# Reshaping an antibody against the bacterial ribonuclease P protein, one substitution at a time

The target was the protein component of bacterial ribonuclease P, the enzyme that trims the leader from precursor transfer RNA. The starting binder was an antibody Fv, a heavy-chain and a light-chain variable domain that sat side by side on the target. Every structure and every outcome below was computed, and none was measured in a laboratory.

Target sequence: MGLSPAKERFCFPKRLVIKKSREFNLVFRQGKRFGGCGFSLVFLENGYGFSRIGISVNRRIKGAVRRNRIKRIIRESFRLNRKIYPQCADLVFVVWPDFDLRSPAEITAAVAKINGFDPAEK

Starting design: VH: EVQLVESGGGLVQPGGSLRLSCAASGFTFSDYSIHWVRQAPGKGLEWVASIIVDSSTTYYADSVKGRFTISADTSKNTAYLQMNSLRAEDTAVYYCARVDYIDGSTPLGYWGQGTLVTVSS VL: DIQMTQSPSSLSASVGDRVTITCRASQSIGYFLAWYQQKPGKAPKLLIYSAASLQSGVPSRFSGSRSGTDFTLTISSLQPEDFATYYCQQGFSDPWTFGQGTKVEIK

Predicted structure:
Amino acid sequence: MGLSPAKERFCFPKRLVIKKSREFNLVFRQGKRFGGCGFSLVFLENGYGFSRIGISVNRRIKGAVRRNRIKRIIRESFRLNRKIYPQCADLVFVVWPDFDLRSPAEITAAVAKINGFDPAEK
Amino acid sequence: EVQLVESGGGLVQPGGSLRLSCAASGFTFSDYSIHWVRQAPGKGLEWVASIIVDSSTTYYADSVKGRFTISADTSKNTAYLQMNSLRAEDTAVYYCARVDYIDGSTPLGYWGQGTLVTVSS
Amino acid sequence: DIQMTQSPSSLSASVGDRVTITCRASQSIGYFLAWYQQKPGKAPKLLIYSAASLQSGVPSRFSGSRSGTDFTLTISSLQPEDFATYYCQQGFSDPWTFGQGTKVEIK
Repeated sequence: MGLSPAKERFCFPKRLVIKKSREFNLVFRQGKRFGGCGFSLVFLENGYGFSRIGISVNRRIKGAVRRNRIKRIIRESFRLNRKIYPQCADLVFVVWPDFDLRSPAEITAAVAKINGFDPAEK
Repeated sequence: EVQLVESGGGLVQPGGSLRLSCAASGFTFSDYSIHWVRQAPGKGLEWVASIIVDSSTTYYADSVKGRFTISADTSKNTAYLQMNSLRAEDTAVYYCARVDYIDGSTPLGYWGQGTLVTVSS
Repeated sequence: DIQMTQSPSSLSASVGDRVTITCRASQSIGYFLAWYQQKPGKAPKLLIYSAASLQSGVPSRFSGSRSGTDFTLTISSLQPEDFATYYCQQGFSDPWTFGQGTKVEIK
């Protein structure tokens, strides 16, 4: 696939982020679940030409600085490594209390290892 | 206040049919999934069927596939379980329940009081 | 199908006791596990969701934990109103399945 005109500038526009409760609930209701160590992914194909990411940090994970850092490194993994994530899907990244990944690279490696995860490949 | 009220239970012969109703109130019905869970006398809980109301997507336990049909009527805020070809092992209290979308785990947060179905000669 | 195996099937305990009920999933289900309490003649009541998160209105003496595919419900100091049957339930994949239940009886 040759998408050279819209070069990958590693931008993260707001349109790529799921923020509304109804959108999260739709993915949770209809989406397919995949488990990782300390996190889960739920994804639902959308009708857009691009994927979106929402991040759900479990309420038992305390501290605004910690919670915001977790969200930041997950968004960076998604922004920098779009190919390992589902294409044209709404994705919710669910962070559980035993989450121990500390960098975008670690998150990317962990996502790539999910058993049975097939980002829109047949 | 979220409420689920089941009705339509009763005594029926093997091979007979019965339709259960689950009247919902206190929430936007079309935004949720409705589930039927049954419990035979003295036994544990068994998931039976579910419907995603807005898409009408349905799921069934293997024990009831081909015999039971779940449906929903958004104009009446009511889910239904049509039970055909009933067997003695279908004897149970039938609960309807609504998923609670808290954090992606989707637990059954709200339950009705249950309605008894007895399948006996 | 994912099998949920509870232990014990029943237990007797005194008011004030610490009670532990376990549930094992036959495969990984992450944190997609709920605990329910059911009293005779009543509908089940959600206690714990996401393996360890306490439902609103549930007393803090209830807690849940996860280690791999093993899940635990703990009542730190048993009260008279806690005599009931407890069920775990996985919500990871269809069909949703319940454990067989654990009956907690007064000694």

Residues are numbered sequentially along each chain, not by an antibody scheme.

The heavy chain mainly covered a target helix. Its Asp31 and Asp54 formed salt bridges with target Arg22 and Arg29, while Ile52 and Tyr101 lay against the same helix. The light chain covered neighboring strands and a loop: Tyr31 and Phe32 both contacted target Trp96, Arg66 paired with target Asp98, and Phe92 rested on target Arg33. The target thus offered many positive charges, with a few aromatic and acidic spots.

Each mutant below was built on the running best, the strongest predicted design up to that point, and replaced it only if it was predicted to improve binding.

## Heavy-chain p.Asp31Tyr/p.Asp103Ser

This double mutant, altering CDR-H1 and CDR-H3, brought a large predicted loss, and the starting design remained the running best. Asp31 had held target Arg22 by a salt bridge, and its backbone had hydrogen-bonded to target Arg29. Asp103 had made only slight contact with the target. The mutant's pose was too uncertain to read new contacts from. Losing a negative charge beside Arg22 probably hurt, but the two substitutions were not separated.

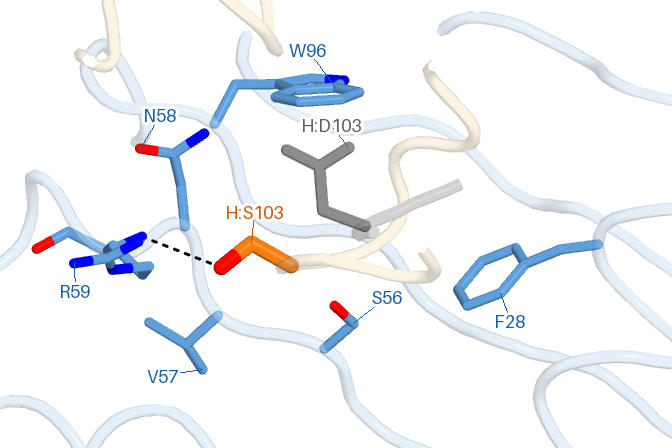
Heavy-chain p.Asp103Ser, with the old side chain in gray, the new one in orange and target residues, including Phe28, Asn58 and Trp96, in blue. Only one of the repeated predictions is pictured each time, with dashes for its possible hydrogen bonds; a bond that most other predictions lack is treated as absent in the text.

## Heavy-chain p.Tyr101Phe

Removing this CDR-H3 hydroxyl left predicted binding about the same, so the mutant was not carried forward. Tyr101 had packed against target Asn25 and Arg29; Phe101 packed against Asn25 and Phe28. Elsewhere, light-chain Tyr31 lost its hydrogen bond to target Asp98. The ring was kept, which may be why little changed.

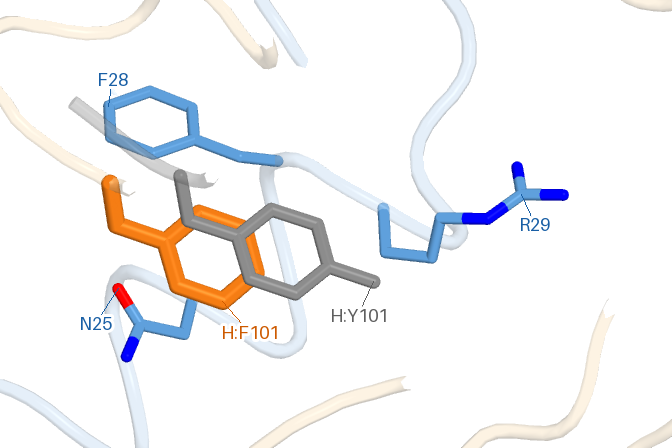
Heavy-chain p.Tyr101Phe beside target Asn25, Phe28 and Arg29.

## Heavy-chain p.Ile52Thr

This CDR-H2 mutant was expected to be a stronger binder and became the running best. Both Ile52 and Thr52 packed against target Arg29 and Gln30. Around them, heavy-chain Ser55 gained a hydrogen bond to Gln30, and heavy-chain Asp103 now engaged target Asn58 and the backbone of Arg59, although light-chain Ser50 lost its packing on Trp96. A small polar side chain plausibly suits these polar neighbors better than a greasy one.

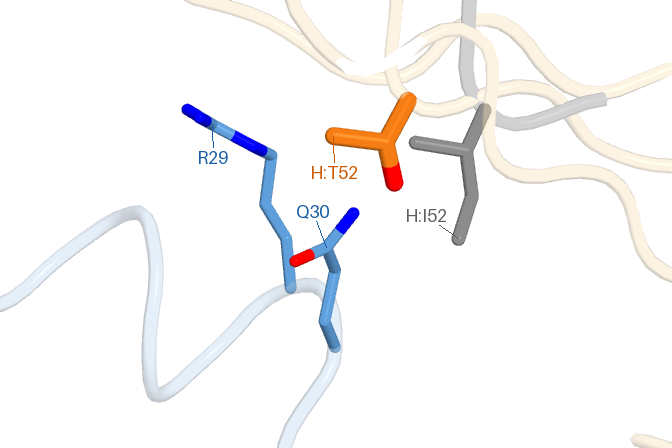
Heavy-chain p.Ile52Thr beside target Arg29 and Gln30.

## Light-chain p.Gly30Asn

Predicted binding was essentially unchanged by this CDR-L1 substitution, and the running best stood. Gly30 had no steady contact with the target. Asn30 hydrogen-bonded to the backbone of target Gly36 and to Ser40 and Trp96. Those added contacts did not translate into a predicted gain, and the contacts alone do not say why.

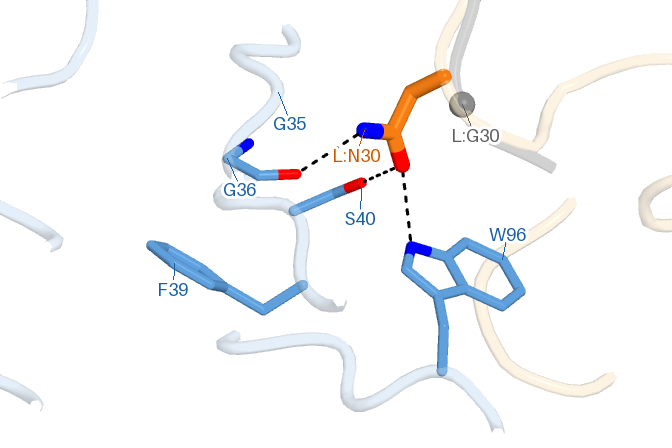
Light-chain p.Gly30Asn near target Gly35, Gly36, Phe39, Ser40 and Trp96.

## Heavy-chain p.Thr52His

Returning to CDR-H2, this mutant was predicted to impair binding and was set aside. Thr52 had packed on target Arg29 and Gln30. His52 kept that packing and added a hydrogen bond to the backbone of Arg29. The larger ring may have fitted less comfortably, outweighing the extra bond.

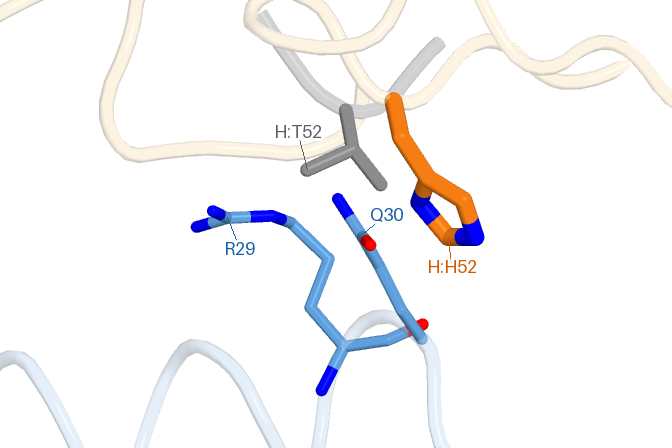
Heavy-chain p.Thr52His beside target Arg29 and Gln30.

## Heavy-chain p.Thr106Ser

Trimming one methyl group from CDR-H3 was predicted to destabilize the complex strongly, so Thr106 stayed. It had packed against target Phe28; Ser106 made only glancing contact with Phe28 and Arg33. Heavy-chain Asp103 also lost its interactions with target Asn58 and Arg59, including a salt bridge to the arginine. The smaller side chain probably filled the space beside Phe28 less well.

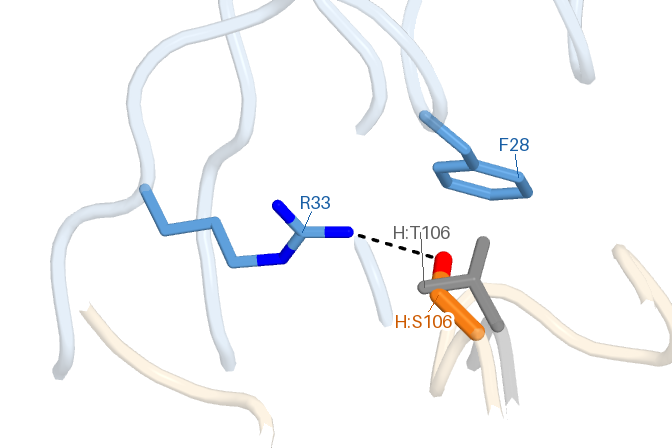
Heavy-chain p.Thr106Ser near target Phe28 and Arg33.

## Heavy-chain p.Thr106Trp

Going the other way in size also gave a large predicted loss, and the mutant was dropped. Where Thr106 had packed on target Phe28 alone, Trp106 reached Phe28, Arg33 and Val42. Yet heavy-chain Thr52 lost its packing on Arg29, and light-chain Phe32 lost its packing on Arg33. The bulky side chain probably disturbed its neighbors, so more contact at one position did not mean a better predicted interface.

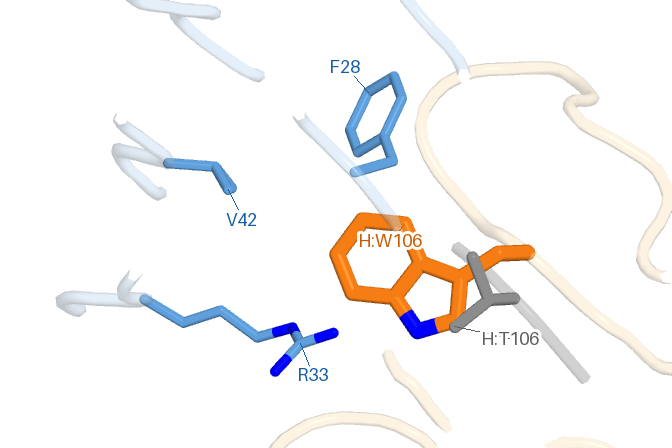
Heavy-chain p.Thr106Trp near target Phe28, Arg33 and Val42.

## Light-chain p.Asp94Asn

This CDR-L3 mutant brought a predicted gain and became the running best. Neither Asp94 nor Asn94 steadily touched the target. The changes appeared on the heavy chain: Asp54 hydrogen-bonded to target Gln30, Tyr101 packed on Phe28, and Thr106 hydrogen-bonded to Arg33. The substitution removed a negative charge, but the contacts do not show how that could have produced these distant shifts.

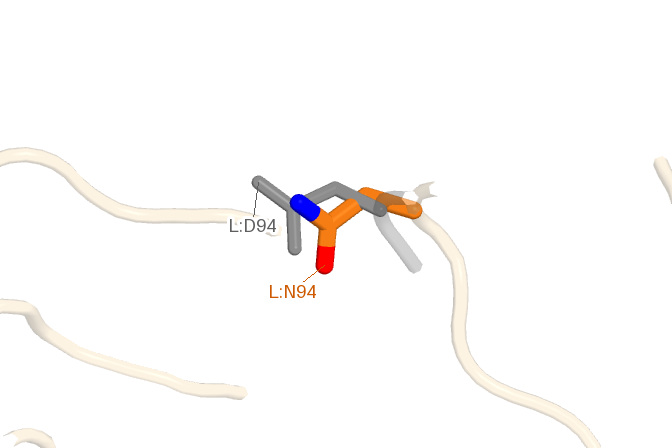
Light-chain p.Asp94Asn, with no target residue close enough to be drawn.

## Heavy-chain p.Asp103Gln

Here the modelled interaction got weaker, and Asp103 was retained. That CDR-H3 residue had hydrogen-bonded to target Asn58 and the backbone of Arg59, packing on both. Gln103 packed only on Arg59 and hydrogen-bonded to the backbones of Val57 and Arg59, while heavy-chain Tyr101 lost its packing on Phe28. Glutamine is both longer and uncharged, and either difference could have contributed.

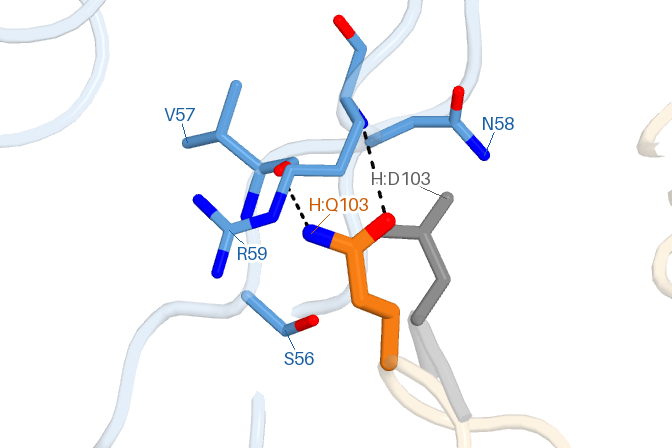
Heavy-chain p.Asp103Gln near target Ser56, Val57, Asn58 and Arg59.

## Heavy-chain p.Ser30Asn/p.Asp103Gln

Pairing the same CDR-H3 substitution with one in CDR-H1 again gave a predicted loss, leaving the running best in place. Ser30 and Asn30 each made only marginal contact with target Arg29. Gln103 kept a hydrogen bond to the backbone of Arg59 and packed on that residue, but Asp103's contacts with Asn58 were gone. Since p.Asp103Gln alone had also been predicted to be weaker, it may account for much of the result; p.Ser30Asn was never tested alone.

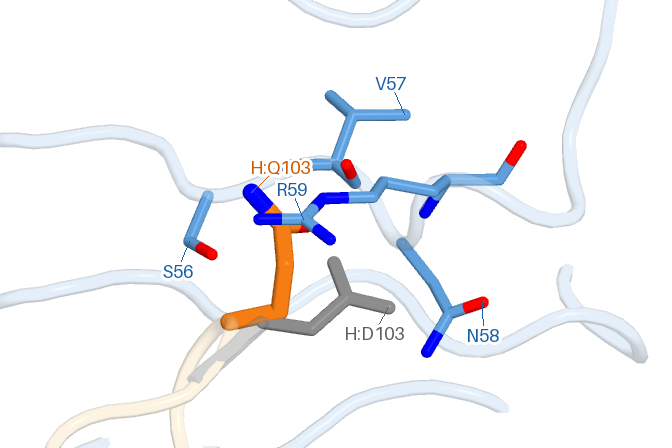
Heavy-chain p.Asp103Gln from the double mutant, near target Ser56, Val57, Asn58 and Arg59.

## Heavy-chain p.Asp103Glu

Keeping the negative charge but lengthening the side chain led to a large predicted loss, and this mutant was rejected. Glu103 formed a salt bridge with target Arg59 and packed on it, but lost Asp103's hydrogen bonds to Asn58 and the Arg59 backbone. Heavy-chain Thr106 also lost its hydrogen bond to Arg33. Charge alone was evidently not enough in the model; the shorter length of aspartate probably mattered too.

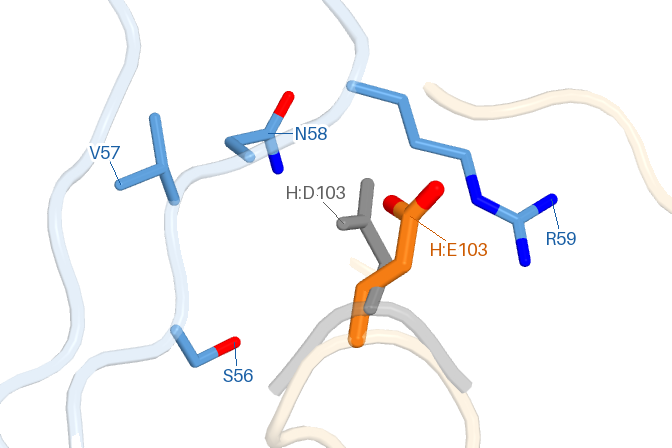
Heavy-chain p.Asp103Glu near target Ser56, Val57, Asn58 and Arg59.

## Heavy-chain p.Ser30Arg

A long, positive side chain in CDR-H1 made almost no difference to predicted binding, and Ser30 was kept. Like Ser30, Arg30 made only marginal contact with target Arg29. That slight involvement probably explains the small effect.

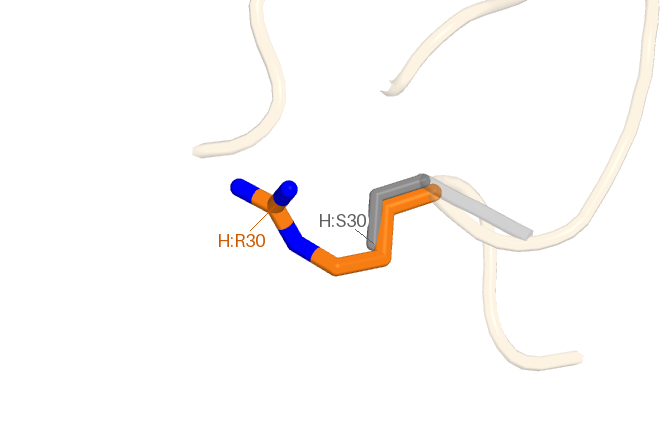
Heavy-chain p.Ser30Arg, with no target residue close enough to be drawn.

## Heavy-chain p.Ile102Val/light-chain p.Tyr31Leu

This pair, in CDR-H3 and CDR-L1, was expected to be a much weaker binder, so neither substitution was adopted. Ile102 had brushed target Arg59, and Val102 had no steady contact. Light-chain Tyr31 had packed on target Trp96, Pro97 and Asp98; Leu31 kept the first two but not Asp98. Heavy-chain Tyr101 and light-chain Phe32 also lost contacts. Replacing an aromatic, polar residue with an aliphatic one may have weakened this patch, but the pair was not separated.

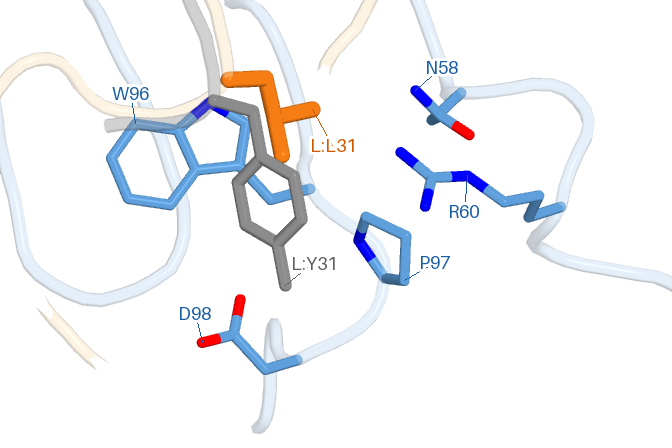
Light-chain p.Tyr31Leu near target Trp96, Pro97 and Asp98.

## Light-chain p.Gly30Asn/p.Phe32Tyr

This CDR-L1 double mutant was predicted to stabilize the complex and became the running best. Gly30 had no steady target contact, whereas Asn30 hydrogen-bonded to the backbones of Gly36 and Phe39 and to Trp96. Tyr32 kept Phe32's packing on target Arg33, Ser40 and Trp96 and added a hydrogen bond to Ser40. Light-chain Ser50 also packed on Trp96. The new hydroxyl may have helped, but p.Phe32Tyr was not tried alone, and p.Gly30Asn had been neutral in an earlier background.

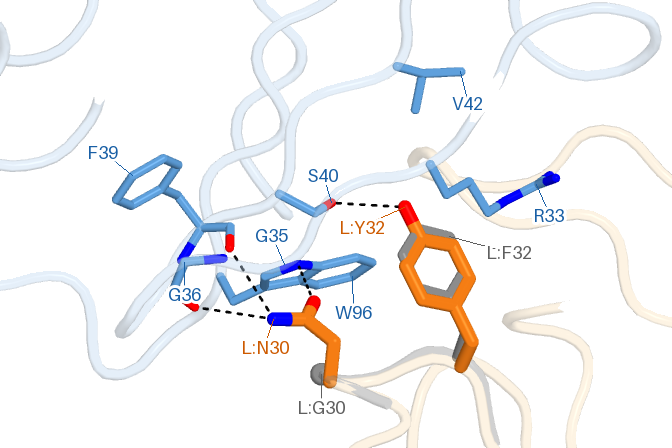
Light-chain p.Gly30Asn/p.Phe32Tyr among target residues including Arg33, Gly36, Phe39, Ser40 and Trp96.

## Heavy-chain p.Ser33Met

Predicted binding stayed about level with this CDR-H1 substitution, and Ser33 was retained. Ser33 had barely reached target Arg29, whereas Met33 packed on it. The additional contact brought no predicted benefit, for reasons the contacts do not reveal.

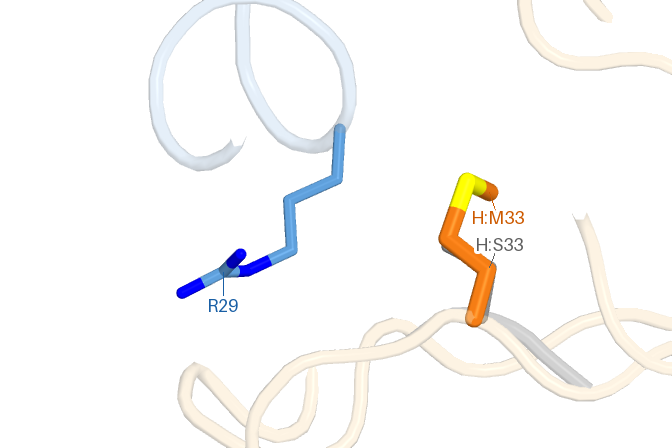
Heavy-chain p.Ser33Met beside target Arg29.

## The final design

The overall best was the light-chain p.Gly30Asn/p.Phe32Tyr mutant, which also carried heavy-chain p.Ile52Thr and light-chain p.Asp94Asn. It was predicted to bind far better than the starting design, with a confidently modelled interface.

Final design: VH: EVQLVESGGGLVQPGGSLRLSCAASGFTFSDYSIHWVRQAPGKGLEWVASITVDSSTTYYADSVKGRFTISADTSKNTAYLQMNSLRAEDTAVYYCARVDYIDGSTPLGYWGQGTLVTVSS VL: DIQMTQSPSSLSASVGDRVTITCRASQSINYYLAWYQQKPGKAPKLLIYSAASLQSGVPSRFSGSRSGTDFTLTISSLQPEDFATYYCQQGFSNPWTFGQGTKVEIK

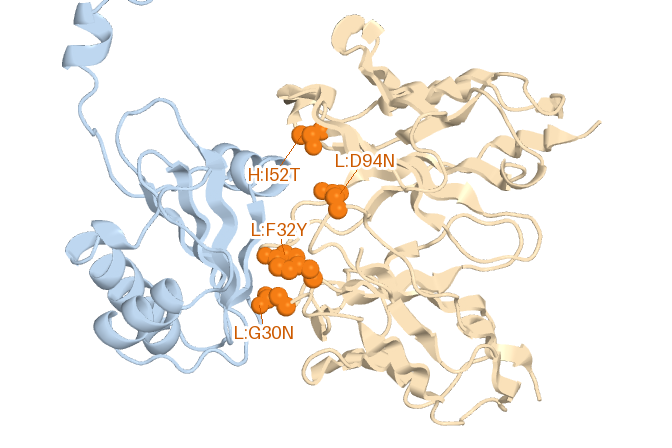
The whole final complex, with the target in pale blue, the binder in pale orange and the side chains that differ from the start as orange spheres.

## What this target wants from a binder

Facing the helix, the predictions favored a small polar residue at heavy-chain 52: threonine outdid both isoleucine and histidine. Nearby, Asp54 contacted Arg29 and Gln30 in the final model, though it was never varied. An aromatic ring at heavy-chain 101 seemed sufficient, with or without its hydroxyl.

In CDR-H3, aspartate at 103 was favored for both its charge and its short length; glutamine and glutamate each fell short. Threonine at 106 looked tightly constrained in size, so both smaller and larger replacements are best avoided.

On the light chain, aromatic residues at 31 and 32 faced Trp96 and its surroundings. Tyrosine at 32 together with asparagine at 30 was favored, but their shares remain unresolved. Keeping Tyr31 looks prudent, although its only replacement came with another change. Asparagine was favored over aspartate at 94, without a contact to explain it.

Heavy-chain 30 and 33 offered little predicted return. Asp31 is best left alone, with the caution that it was changed only in a pair. Above all, extra contacts were a poor guide by themselves: the predictions favored side chains that fitted without disturbing their neighbors.